# Substitutions in a minibinder against a Luteibacter DUF1436 protein

The target is a DUF1436 family protein from Luteibacter sp. Sphag1AF.

Target sequence: METQWAGAVDNGDFICIDTYSGNGLLGRDTEGVSEILGAGENNENLGCAVIRALAASREITLDEYSGYFNWEKRKASYTLWVNSLMQQFGYRTRKALFRNMRSCSIAVDDSSILFCPSHHEKLEAWSGDGISKDDYVVLPFDSSPADIGAALRLAFSRCT

Starting binder: MKLKIIIDPNDPDANATLTLGDDGEPKEYDPNLGLILRPDPNDPENFPKVIATFIKIALEQGLDVTVIADDEMIDILKSLADLDGVDFESIN

Predicted complex (target, then binder):
Amino acid sequence: METQWAGAVDNGDFICIDTYSGNGLLGRDTEGVSEILGAGENNENLGCAVIRALAASREITLDEYSGYFNWEKRKASYTLWVNSLMQQFGYRTRKALFRNMRSCSIAVDDSSILFCPSHHEKLEAWSGDGISKDDYVVLPFDSSPADIGAALRLAFSRCT
Amino acid sequence: MKLKIIIDPNDPDANATLTLGDDGEPKEYDPNLGLILRPDPNDPENFPKVIATFIKIALEQGLDVTVIADDEMIDILKSLADLDGVDFESIN
Repeated sequence: METQWAGAVDNGDFICIDTYSGNGLLGRDTEGVSEILGAGENNENLGCAVIRALAASREITLDEYSGYFNWEKRKASYTLWVNSLMQQFGYRTRKALFRNMRSCSIAVDDSSILFCPSHHEKLEAWSGDGISKDDYVVLPFDSSPADIGAALRLAFSRCT
Repeated sequence: MKLKIIIDPNDPDANATLTLGDDGEPKEYDPNLGLILRPDPNDPENFPKVIATFIKIALEQGLDVTVIADDEMIDILKSLADLDGVDFESIN
């Protein structure tokens, strides 16, 4: 049973790690952790960021869905996130920000951490197309931060 | 804005596909918006409840909703929530 979730993206300039929360349907949790790291960040710091993001993950009950999956708020939050990154890194277009972006989901499943690669389906969308469970990177939950950072990078290398 | 949900019973993982927006139209934001479906294989009854709840929320927020599924899943979803206004398409 999965109990904690995070998402991570890497576009070659930065890695951004965010808490995900939900129940069967997951979304970025704006009350959780969001960290932006340089793409060359060391594995220990990368792993620490993953651990912090996972620790802030929470179950969203069906009664909470209306507030949590509020489309107007999510659209606004996404627009702010995109604009902030474009300003911080000097991108002039969304294409420049997203063209080479890789996305991984991260889940705590019982006593394991799963790092799940994805397929870059559209400019701003990722899917599981062509990704099998053999592509997942799996670690014990209590792995060191350095091992966790390395596992995330390995998972990014398996994205398509 | 449109929400399309495709639930394919022949999918070995029994997953649903979520599609937001219209095909071929540029949007100010990505329809995916970081949403992930993670059905629990140990609680298969939870998945239709999650989907029905999300559809209801999408309708209340003014989205055009289309659901493509077999007749059994459509009946299950309709039994879980008032989904008047959804465009259901059966794949038999």

All structures and binding outcomes described here are computed predictions, not measurements.

## N32S

The binder's loop residue N32 rests against target A125. With serine there, the mutant scores level with the starting design, which remains the working design. S32 touches target Y78 instead, apparently an even trade.

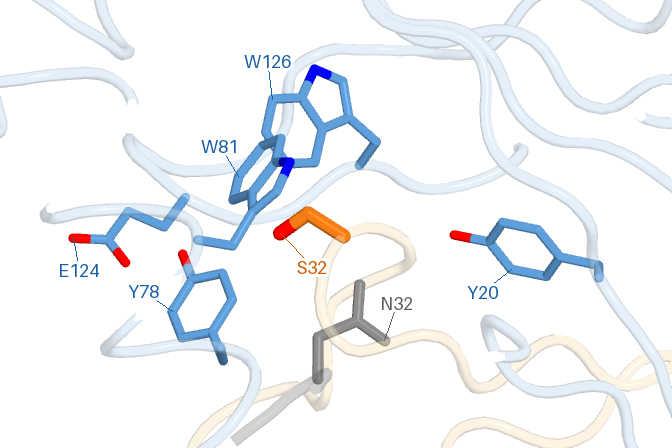
N32S near target Y78, W81 and W126, with the old side chain gray, the new one orange and target residues blue. Only one of the repeated predictions is pictured each time, with dashes for its possible hydrogen bonds; only those that persist from model to model count as bonds in the text.

## Y29F+L63M

Binder Y29, on strand 3, grazes target E124, while loop residue L63 lies against target W71. Predicted binding is essentially unchanged, and neither substitution is kept. F29 brushes target Y78 and E124, and M63 still meets W71, as might be expected of conservative swaps.

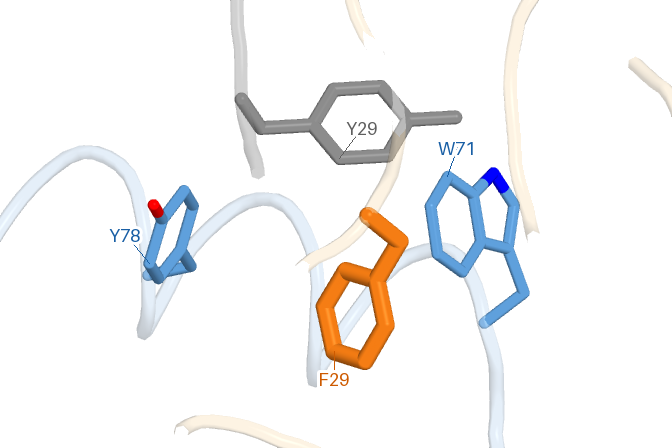
Y29F beside target W71 and Y78.

## L37F+Q61H

On binder strand 4, L37 contacts target L25. Q61, in helix 1, hydrogen-bonds to the backbone of target F69 and W71 and touches N70. The mutant is predicted to bind more weakly and is dropped. F37 retains L25, but H61 only leans on W71. Losing the glutamine's hydrogen bonds is a plausible cost, though the bulkier F37 may contribute.

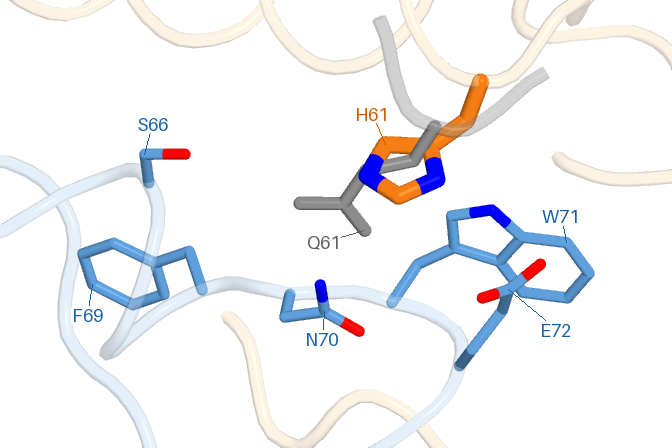
Q61H with target F69, N70 and W71.

## V50S

V50, in binder helix 1, sits against target Y65. Serine here underperforms in silico, so the working design keeps valine. S50 hydrogen-bonds to Y65 and the backbone of target N23, but elsewhere binder R38 loses its salt bridge to target E2. In this setting, the new bonds may not repay such losses.

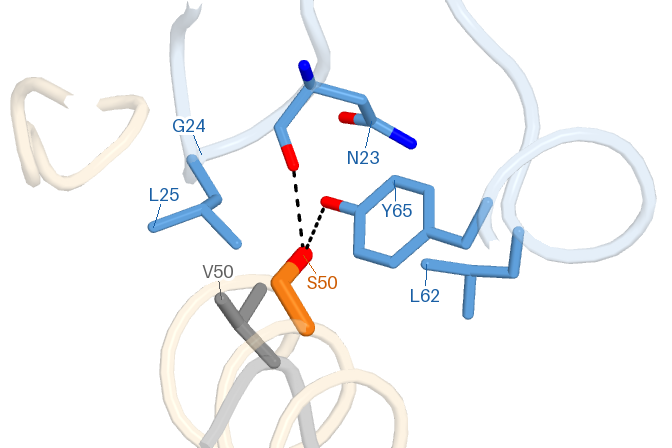
V50S among target N23, L25 and Y65.

## L18M+E28A

Binder L18, on strand 2, scarcely reaches target L25, and E28, on strand 3, has no consistent partner. The pair makes no appreciable difference to predicted binding and is not retained. M18 now meets L25 and A28 meets target S127, contacts perhaps too modest to matter.

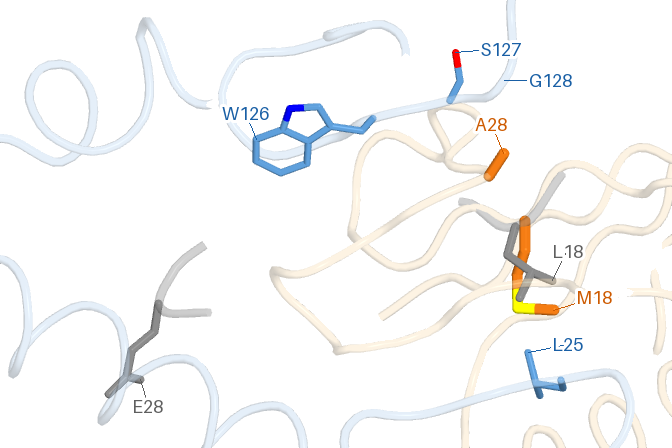
E28A and L18M with target L25, W126 and S127.

## R38H

Binder loop residue R38 forms a salt bridge with target E2, lies along L26 and makes a backbone hydrogen bond with G24. The histidine mutant is expected to be a weaker binder and is set aside. H38 keeps the backbone bond and hydrogen-bonds to E2, but the salt bridge and L26 contact disappear. Histidine, shorter and mostly neutral, probably cannot supply arginine's reach and charge.

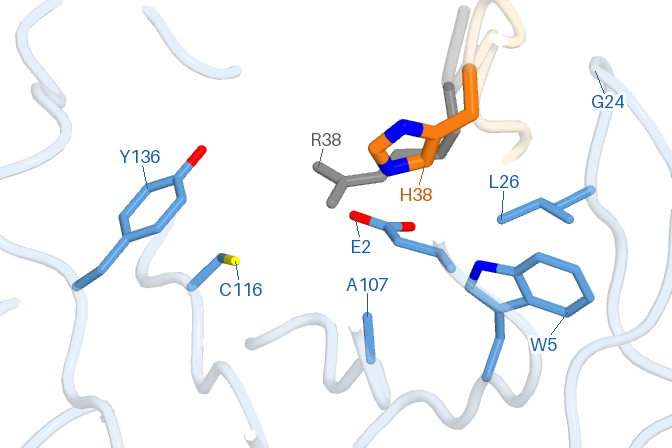
R38H near target E2, G24 and L26.

## E28L

Binder E28 has no lasting contact with the target. Leucine in its place is predicted to bind much more tightly, and this mutant becomes the working design.

L28 packs against target E121. Trading a carboxylate for a hydrophobic group may remove repulsion while covering the glutamate's nonpolar stem. Alanine, tried alongside L18M, also removed the charge without a gain, suggesting that size matters too. Elsewhere, binder I7 reaches target W71, A14 reaches K75, and E25 forms a salt bridge with K133, while binder L20 leaves W71 and L33 leaves Y78.

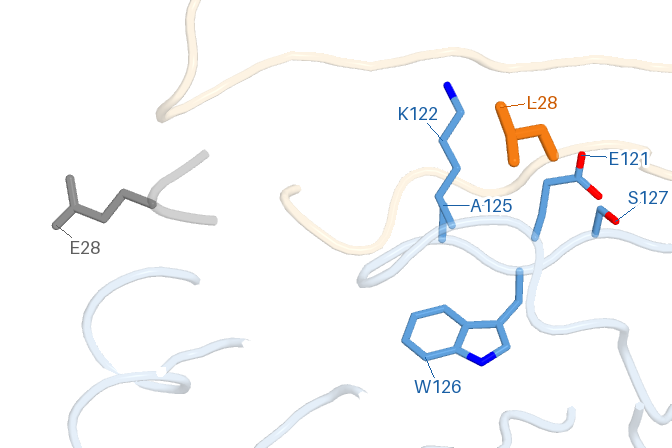
E28L beside target E121, W126 and S127.

## L33A+R38K

In the working design, loop residue L33 touches target W71 and R74 and hydrogen-bonds to R74 through its backbone. Binder R38 engages target E2, G24 and L26. This mutant scores far below the working design and is discarded.

A33 has no stable contact, and K38 holds E2 and G24 but not L26. The binder shifts, losing the contacts made by its I7, A14 and E25. Removing leucine's hydrophobic bulk could explain this, but the lysine may share responsibility.

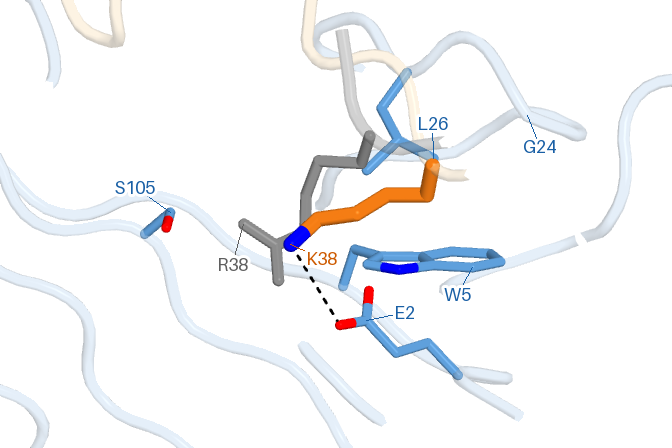
R38K with target E2, G24 and L26.

## N32P+R38K

Binder N32 now lies against target Y78, and R38 again engages target E2, G24 and L26. Together, these substitutions are predicted to destabilize the complex considerably, so neither carries forward.

P32 touches target Y78 and W81, and K38 keeps all of arginine's partners. Yet the binder moves, and its I7, A14 and E25 contacts again vanish. Proline may constrain the loop unfavorably, although lysine, common to both mutants, cannot be cleared.

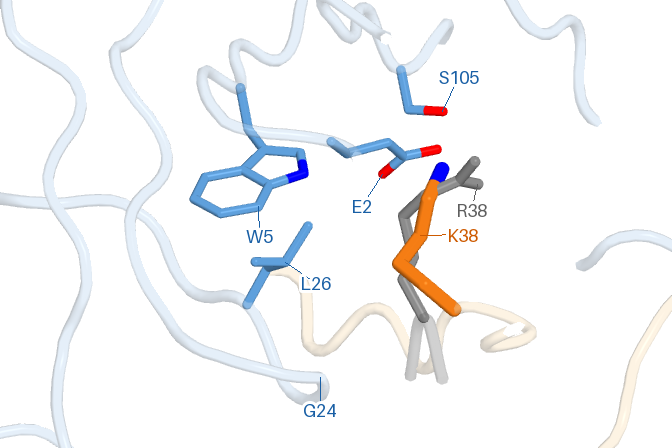
R38K near target E2, W5 and L26.

## P31R+V50S

Binder loop residue P31 contacts target E124, A125 and W126 and makes a backbone hydrogen bond to target R28. Binder V50 touches target N23, L25 and Y65. The mutant outperforms the working design in silico and replaces it, adding both substitutions to E28L.

R31 touches only W126, while S50 again hydrogen-bonds to Y65 and the N23 backbone. Arginine can lie favorably against an aromatic ring, and replacing proline may relax the loop. However, V50S alone scored below the starting design and P31R is untested alone, so the gain belongs to the pair in this background.

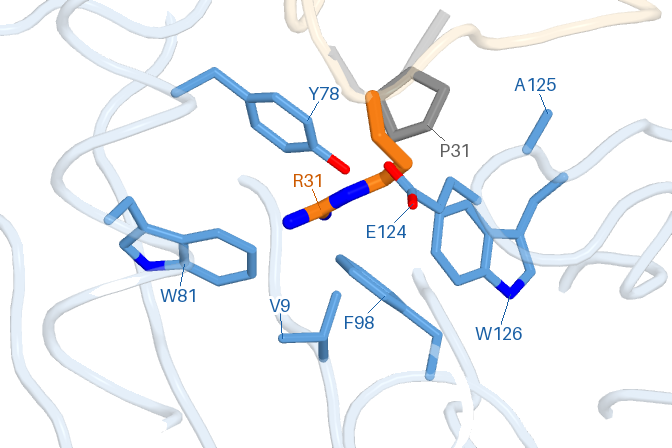
P31R near target E124, A125 and W126.

## L35F+K49F

L35, on binder strand 4, contacts target F69 and R74, while K49, in helix 1, barely meets target L62. The mutant is expected to be a much weaker binder and is not adopted.

F49 remains peripheral, and F35 adds target G27 and W71 to leucine's partners. The binder is displaced, with its I7 and A14 leaving target W71 and K75. A ring at position 35 may crowd this surface, though the two substitutions are not separated.

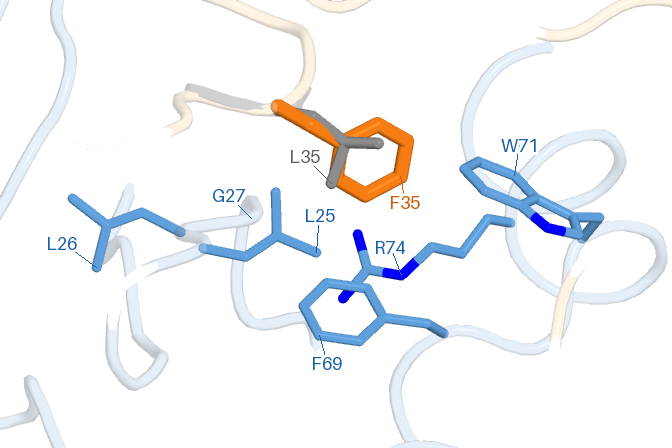
L35F among target G27, F69, W71 and R74.

## F54R

F54, in binder helix 1, nestles against target L25, Y65 and F69. Arginine here is predicted to bind far more weakly, and phenylalanine stays. R54 still reaches L25 and F69 but loses Y65, and binder Q61 releases target F69 and N70. The likely problem is placing a charge in a hydrophobic patch, where shedding its water is costly.

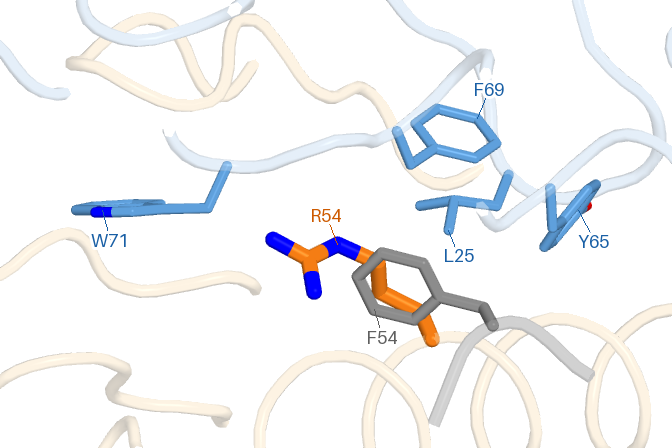
F54R against target L25, Y65 and F69.

## A16G+L37T

A16, on binder strand 2, touches target W71, and L37 now only skims target G24 and L25. This mutant underperforms by a wide margin in silico, leaving the working design unchanged. G16 loses W71, T37 barely reaches G24, and binder I7 and A14 lose their contacts. Both substitutions remove nonpolar surface, and glycine may also loosen the strand, so either could be responsible.

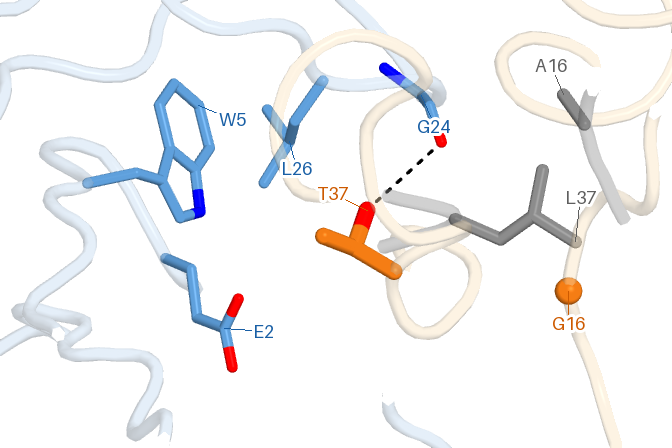
L37T and A16G, with target E2, W5, G24 and L26 drawn.

## L18A+R31H

Binder L18 makes only glancing contact with target L25, and R31 rests on target W126. The combination scores far below the working design and is passed over. A18 has no steady partner and H31 still meets W126, local changes that hardly explain so large a drop. Binder I7 and A14 disengage, perhaps because one substitution alters how the binder's own structure settles.

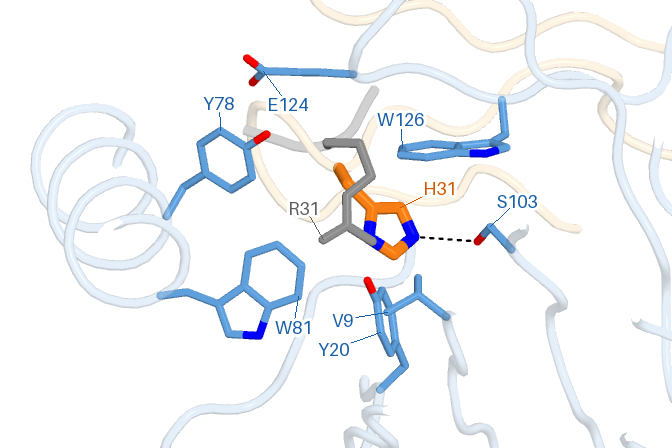
R31H near target Y78, E124 and W126.

## L28R

Binder L28 lies against target E121 and S127. Arginine is predicted to destabilize the complex markedly, so leucine is retained. R28 touches only S127 and forms no salt bridge with E121, while the binder shifts and its I7 and A14 contacts break. With both glutamate and arginine trailing leucine, this site appears to reward hydrophobic packing over either charge.

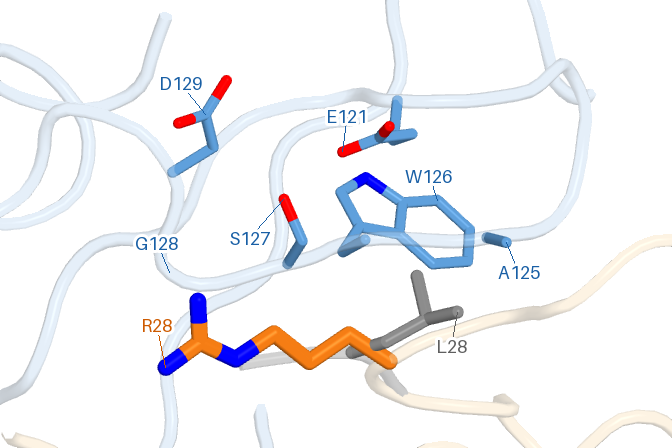
L28R beside target E121 and S127.

## G34M

Binder loop residue G34 makes a backbone hydrogen bond with target R28. The methionine mutant is expected to be a far weaker binder and is not taken up. M34 reaches target Y20, but the backbone bond is lost, the binder repositions, and its I7 and A14 come away. Glycine probably permits a close approach or backbone shape that methionine cannot match.

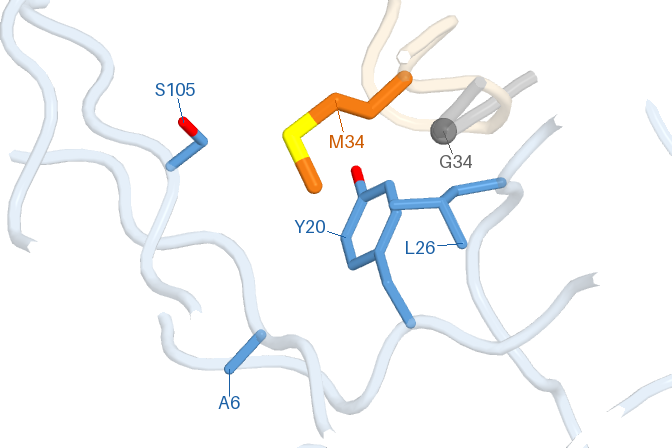
G34M near target Y20 and L26.

## The final design

The best design carries E28L+P31R+V50S. It is predicted to bind much more tightly than the starting binder, and its interface is modelled with confidence.

Final binder: MKLKIIIDPNDPDANATLTLGDDGEPKLYDRNLGLILRPDPNDPENFPKSIATFIKIALEQGLDVTVIADDEMIDILKSLADLDGVDFESIN

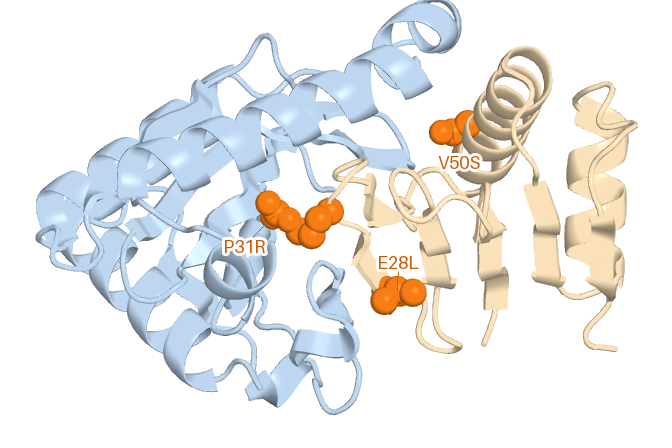
The final complex, with the target pale blue, the binder pale orange and the substituted side chains as orange spheres.

## What this target wants from a binder

The predictions favor hydrophobic side chains at two sites: leucine at binder position 28, against target E121 and S127, and phenylalanine at 54, against target L25, Y65 and F69. Target W71 is another hub, met by binder I7, A14, A16, L33, Q61 and L63. The I7 and A14 contacts disappear in most of the steep predicted declines, although they may be a symptom rather than the cause.

Backbone hydrogen bonds join binder Y29, G34, I36 and R38 to target W126, R28, L26 and G24, respectively. Within this stretch, the models prefer glycine at 34 and arginine at 38, paired with target E2. Binder R31 and S50 are supported only as a pair, and keeping L33, L35 and Q61 is suggested only by double mutants.

The predictions argue against charge at binder positions 28 and 54, bulk at 34, and histidine at 38. They also caution against trusting a new contact that comes at the expense of the binder's overall fit.